The target is a DUF2314 domain-containing protein from Paenibacillus.

Target sequence: MAQQETWLIKHAVTGRSFADSRKQRFDCRLELADGVFRFTLQELPREAAEAIVRFSEELNVFRFVTPADGGPVVKHWYYVTPESVQYHAQIGELTFEAGSEIEYHPEEYWGD

Starting minibinder: NSFAEALIELLEKAKNSPKAQEILMEAFLILLKAKKEGVDEEVIEEYAEEIEQSAKEAGNPEYERHAKLALKAFRKGNLKDQFKPQ

This is the structural model for those sequences.
């Protein structure tokens, strides 16, 4: 059973969802270089990408990792650096950066 | 109480840490857990104010901005929906 990832991009204040990889298929790559987390999103619908650009100063990104062995979900939380958001509409590519990551087990903080 | 002790320890670490942003984000997770456990709202607000003050003392405008955004979301009741497992 393969490890699974879910990506959420949300408005940091209202919680409005701009992108959810469970509801909309898009490719997301994360690279860590020189202490900076760099995100590259491909095939995101234009409306979602434009909303992310519009709200670029108030973005939370969450990455959920479901372990293949059935262990607890690990959730990663990132604040997006406002000036880093770039949308290249002609190739359908959205990129942004974050300087920090926190990982946690949601069950420790949210019991349902 | 154990939430106050954990928060104080984290905020002390944040003062001069190159990892202050990560520490402040962890402090918000403590705040969420305290709220879930039923800690009185006035005490919760005192914790939130301590986090905001610590972010100001960290000396990084980006960290202060992120702390203010998280506090704004917290006070609107929106953090619960952002941080749950789904």
């Amino acid at each position: 059973m393969a490890q699974q990832e879910t990506w959420l991009i949300k408005h940091a204040v209202t919680g409005r969802s701009f992108a959810d990889s469970r509801k909309q298929r898009f490719d997301c790559r994360l690279e860590l270089a020189d202490g900076v987390f760099r995100f590259t999103l491909q095939e995101l619908p234009r409306e979602a990408a434009e909303a992310i650009v519009r709200f670029s100063e108030e973005l939370n990104v969450f990455r959920f990792v479901t372990p293949a062995d059935g262990g607890p979900v690990v959730k990663h939380w990132y604040y997006v650096t406002p000036e880093s958001v770039q949308y290249h509409a002609q190739i359908g590519e959205l990129t942004f950066e974050a300087g920090s990551e926190i990982e946690y087990h949601p069950e420790e903080y949210w019991g349902d | 109480n154990s939430f106050a002790e954990a928060l104080i320890e984290l905020l002390e670490k944040a003062k001069n840490s190159p990892k202050a942003q990560e520490i402040l984000m962890e402090a918000f997770l403590i705040l969420l857990k305290a709220k879930k456990e039923g800690v009185d709202e006035e005490v919760i607000e005192e914790y939130a104010e301590e986090i905001e003050q610590s972010a100001k003392e960290a000396g990084n405008p980006e960290y202060e901005r992120h702390a203010k955004l998280a506090l704004k979301a917290f006070r609107k009741g929106n953090l619960k929906d952002q941080f749950k497992p789904q």

All structures here are computed, so every effect on binding is a prediction rather than a measurement.

## Variant 1

E22K + H66P is predicted to be beneficial. On binder helix 2, residue 22 reverses charge and moves from target S100 to I102. On helix 4, proline still touches target Y79 but loses a backbone hydrogen bond to it. Either edit could be responsible, and both enter the current lead.

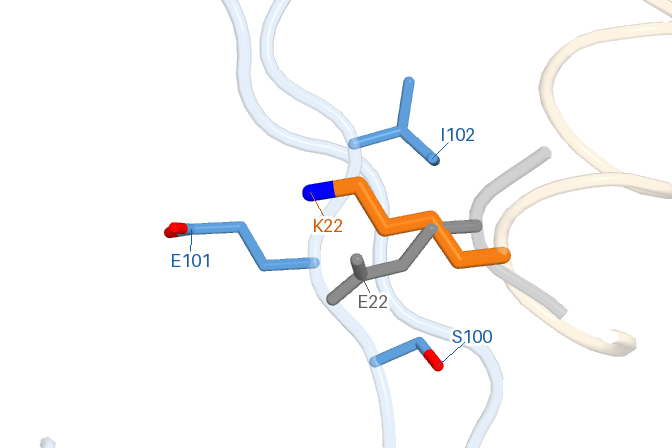
E22K near target S100, E101 and I102, with the old side chain in gray, the new one in orange and target residues in blue. Dashes in these pictures mark polar contacts in a single prediction; the text follows the consensus of the predictions, so the two can differ.

## Variant 2

E26R + K84H gives a poorer predicted binder and is dropped. Residue 26 on helix 2 touches target I102 either way. In the binder's tail, histidine stays against target W110 but loses the backbone hydrogen bond to target K75, which may loosen the tail.

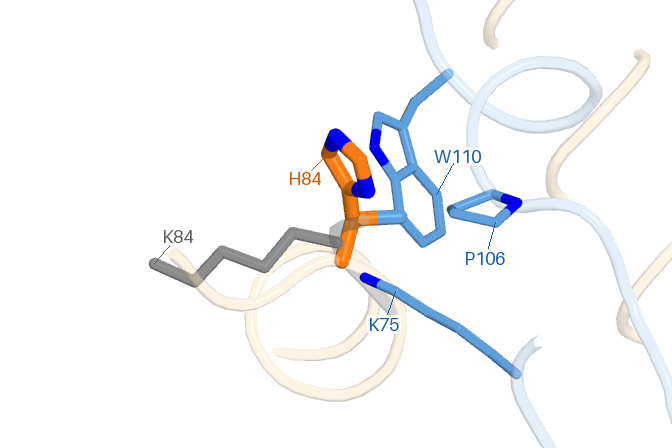
K84H beside target K75, P106 and W110.

## Variant 3

With K36H + L69Y + A73I, predicted affinity is far lower, and the current lead stands. Binder K36 had hydrogen-bonded to the backbone of target E107, while binder L69 and A73 lay against target V13. Larger side chains might crowd that spot, but the variant has no reliable modeled placement to confirm this.

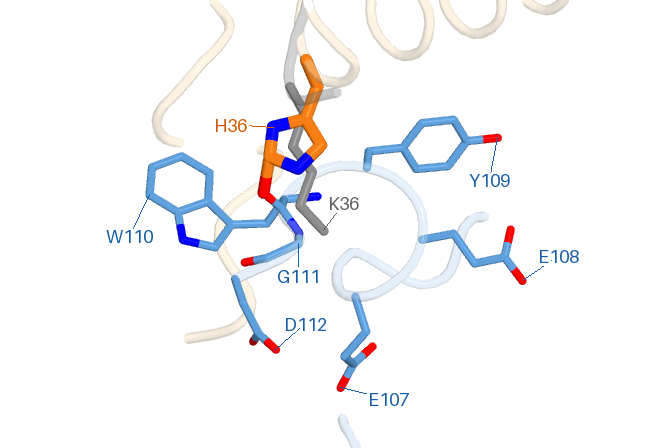
K36H with the target stretch from E107 to D112.

## Variant 4

L69N + F83L is a better predicted binder and becomes the current lead. On helix 4, asparagine trades some of leucine's packing for a hydrogen bond to target Y79. On helix 5, leucine keeps phenylalanine's contacts with target F62, W77 and Y104 and adds a backbone hydrogen bond to Y104. The smaller side chain may let the backbone settle closer to this aromatic patch.

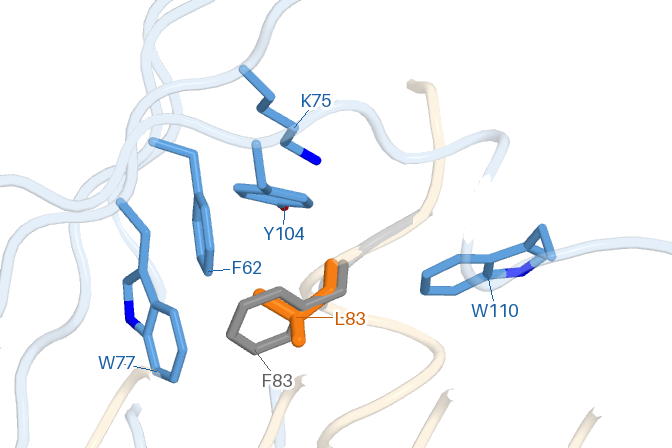
F83L among target F62, W77 and Y104.

## Variant 5

L83A + K84E is expected to hurt badly, and neither edit is kept. Alanine still makes backbone hydrogen bonds but no longer packs against target F62, W77 and Y104. Glutamate preserves lysine's contacts, so lost hydrophobic packing seems the likelier cause, though the charge reversal could contribute.

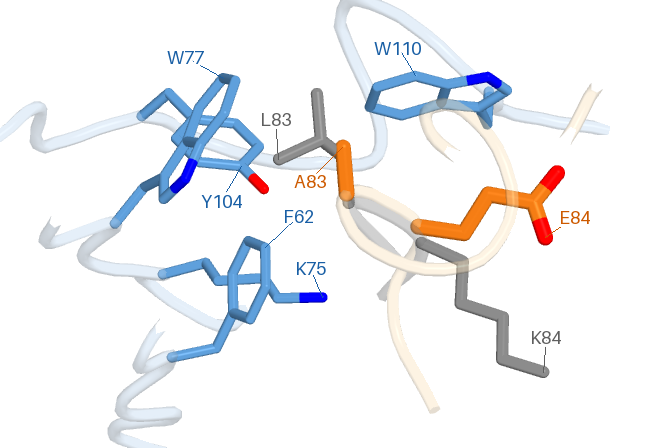
L83A + K84E near target F62, K75, W77, Y104 and W110.

## Variant 6

For M25L + K72R + K84S, predicted affinity is higher, and all three join the current lead. Leucine on helix 2 keeps target W77 and I102 while letting go of Y79. Arginine on helix 4 stays on target V13 and adds a salt bridge to target E58, a plausible source of the gain. Serine retains the tail's contacts with target K75 and W110.

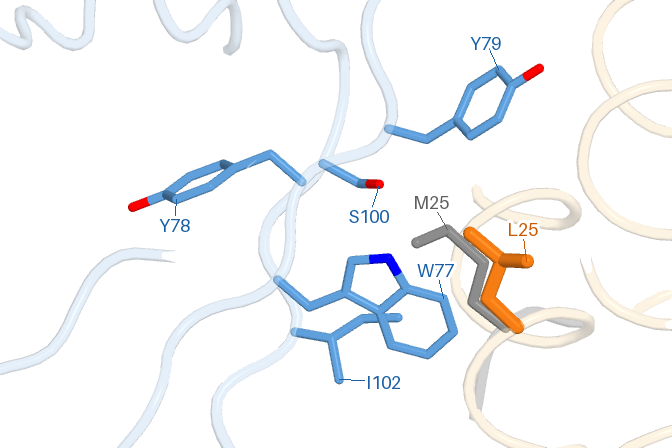
M25L beside target W77, Y79 and I102.

## Variant 7

P66Y + Q86E is predicted to be deleterious and is set aside. Tyrosine reaches beyond target Y79 to W77 and I102, while the binder's last residue only grazes the target before and after. Binder E26, L29 and K33 each lose a contact, suggesting that the new ring packs at the expense of helix 2.

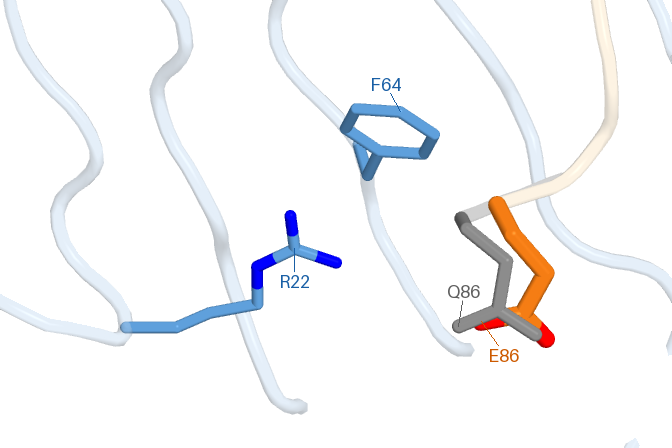
Q86E near target R22 and F64.

## Variant 8

E26M + L32D makes a much poorer predicted binder, so the current lead stays. Residue 26 switches from target I102 to Y109. Binder L32 had only brushed target Y109, and aspartate finds no lasting partner. A charge on this largely hydrophobic face may disturb helix 2, where three other residues lose aromatic contacts.

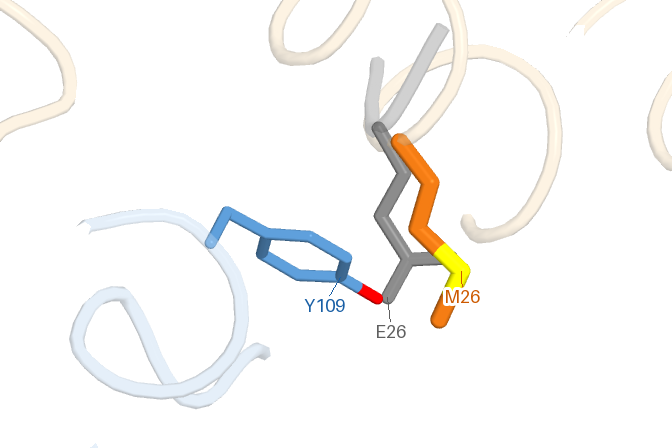
E26M near target Y109, with the old binder overlaid on the new pose.

## Variant 9

Q82I + S84K lowers predicted affinity sharply and is discarded. Binder Q82, on helix 5, had hydrogen-bonded to target N60 and the backbone of H11 and A12. Isoleucine's side chain cannot do this and rests on target W77 and Y104 instead. The restored lysine also sits near target K10, where like charges may repel.

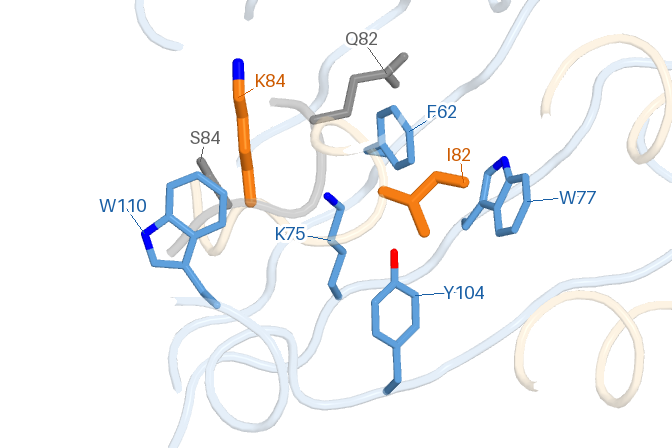
Q82I + S84K near target K75, W77, Y104 and W110, with the old binder overlaid on the new pose.

## Variant 10

Q21L + L83F is predicted to be strongly deleterious, leaving the current lead unchanged. On helix 2, residue 21 exchanges a hydrogen bond to target S100 for packing on W77 and I102. Phenylalanine leaves the target's F62, W77 and Y104 patch for W110, and vacating that patch may be the larger cost.

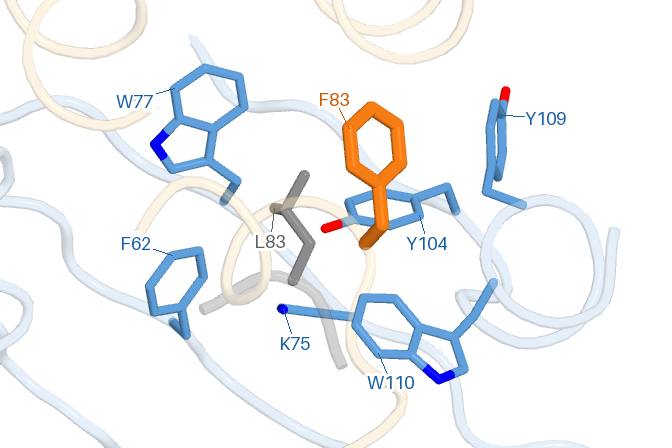
L83F among target F62, W77, Y104 and W110.

## Variant 11

K36Y + R72L + L83T is a far poorer predicted binder and goes no further. The edits remove the lysine that bonds to target E107's backbone, the arginine paired with target E58 and the leucine in the aromatic patch. The modeled placement is too uncertain to show which loss matters.

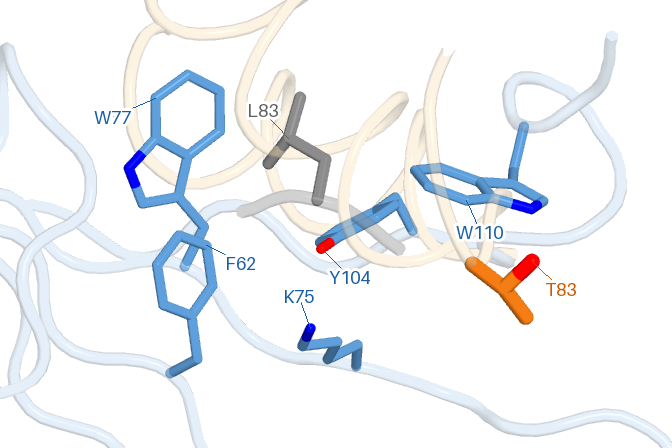
L83T near target F62, W77 and Y104, with the variant overlaid on the earlier design's pose.

## Variant 12

K36R + L83F is expected to hurt and is not kept. Arginine bonds to the backbone of target G111, giving up lysine's contacts with E107, Y109 and W110. Phenylalanine stays in the aromatic patch this time, which may be why the penalty is milder than in variant 10.

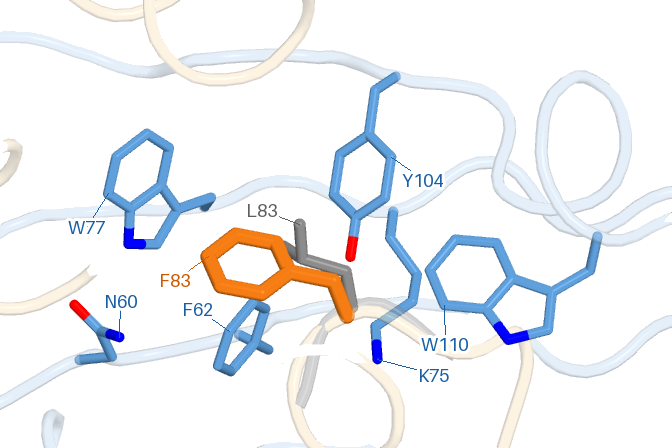
L83F with target N60, F62, W77, Y104 and W110.

## Variant 13

With A73E + K80R, predicted affinity is much lower, and the current lead holds. Binder A73 had rested on target V13, and binder K80, on helix 5, on target W110. No dependable pose emerges, though a charged glutamate plausibly suits the valine less well than a small, nonpolar alanine.

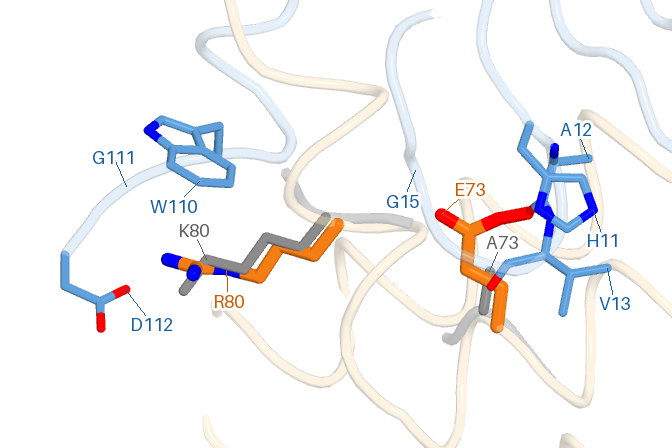
A73E + K80R near target V13, W110 and D112.

## Variant 14

K19R + N69V is expected to help, and the pair is carried into the current lead. Binder loop residue 19 has no persistent target contact in either form. Valine gives up asparagine's hydrogen bond to target Y79 and its contact with V13, packing against target A12 and Y79 instead. Compact hydrophobic packing may suit this site, although an indirect effect of K19R remains possible.

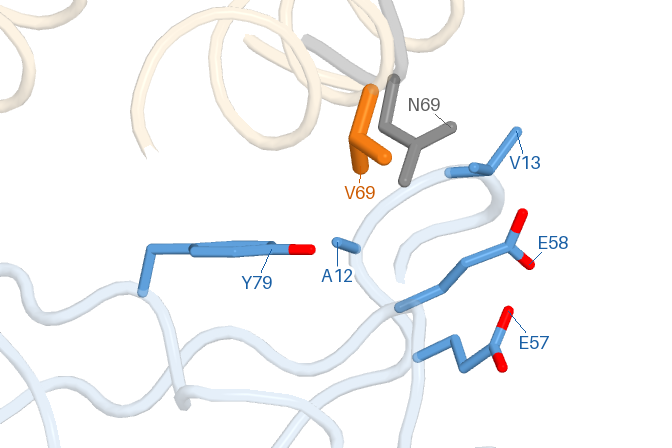
N69V beside target A12, V13 and Y79.

## Variant 15

L29Y + E62N yields a much poorer predicted binder and is dropped. Leucine had touched both target Y104 and Y109, whereas tyrosine keeps only Y109. On helix 4, previously unengaged residue 62 now bonds to the backbone of target G99. The binder shifts and its L25 loses target W77, so either edit may be pulling helix 2 out of place.

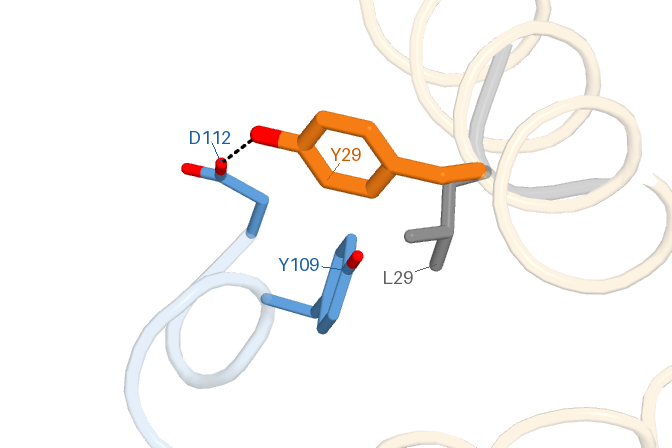
L29Y near target Y109 and D112, with the old binder overlaid on the new pose.

## Variant 16

Q82I + Q86R is predicted to be highly deleterious, and the current lead remains. Isoleucine again forfeits the hydrogen bonds to target A12 and N60. At the binder's end, arginine loses a backbone bond to target K75 and brings positive charge close to target R22. Both changes could contribute.

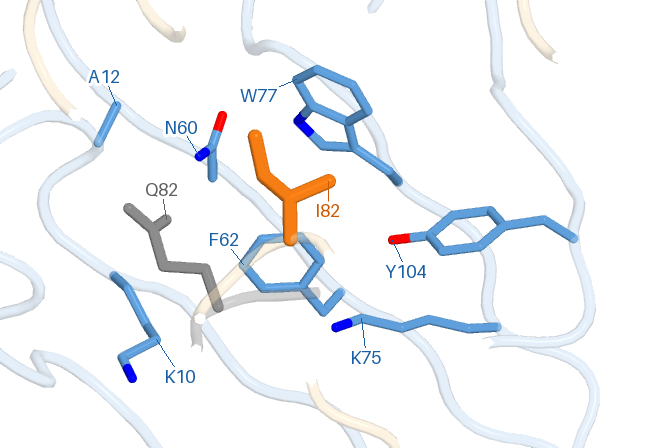
Q82I among target K10, A12, N60 and F62.

## Variant 17

Q82I + S84K, now made on the newer lead, again gives far lower predicted affinity and is rejected. Lysine keeps serine's contacts, this time with no close approach to target K10. That points toward the loss of binder Q82's hydrogen bonds as the shared problem, although Q82I is never tested alone.

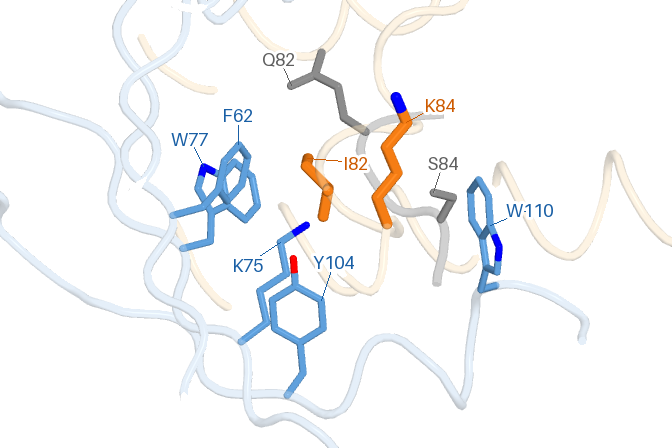
Q82I + S84K near target F62, K75, W77 and W110, with the old binder overlaid on the new pose.

## The final design

Variant 14 is the best overall, a far better predicted binder than the start, with a confidently modeled interface. Relative to the start, it carries K19R + E22K + M25L + H66P + L69V + K72R + F83L + K84S.

Final sequence: NSFAEALIELLEKAKNSPRAQKILLEAFLILLKAKKEGVDEEVIEEYAEEIEQSAKEAGNPEYERPAKVALRAFRKGNLKDQLSPQ

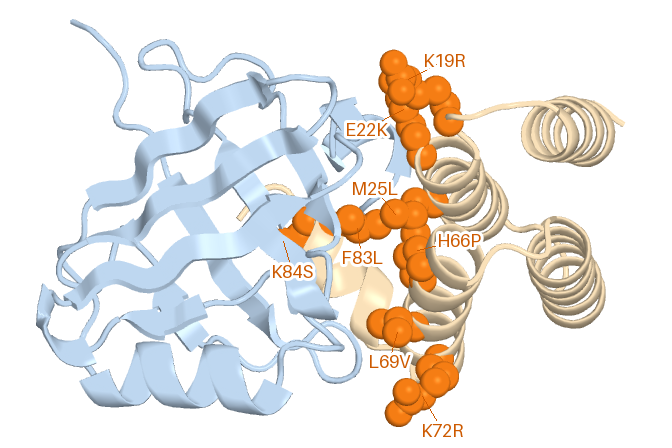
The final complex, with the target in pale blue, the binder in pale orange and side chains that differ from the start as orange spheres.

## What this target wants

The predictions favor a polar and a hydrophobic residue side by side on binder helix 5: glutamine at 82 to hydrogen-bond with target A12 and N60, and leucine at 83 to pack against target F62, W77 and Y104. In the binder's tail, serine at 84 is enough to keep the backbone bond to target K75.

On binder helix 2, they favor leucines at 25 and 29 against target W77, I102, Y104 and Y109, with lysine at 36 reaching the backbone of target E107. On helix 4, compact P66, V69 and A73 cover target Y79, A12 and V13, while binder R72 pairs with target E58.

The predictions disfavor replacing binder K36, Q82 or L83, placing tyrosine at 29, 66 or 69, adding acids at 32 or 73, and putting positive tail charges near target K10 or R22. Because every variant combines edits, each of these preferences is an inference.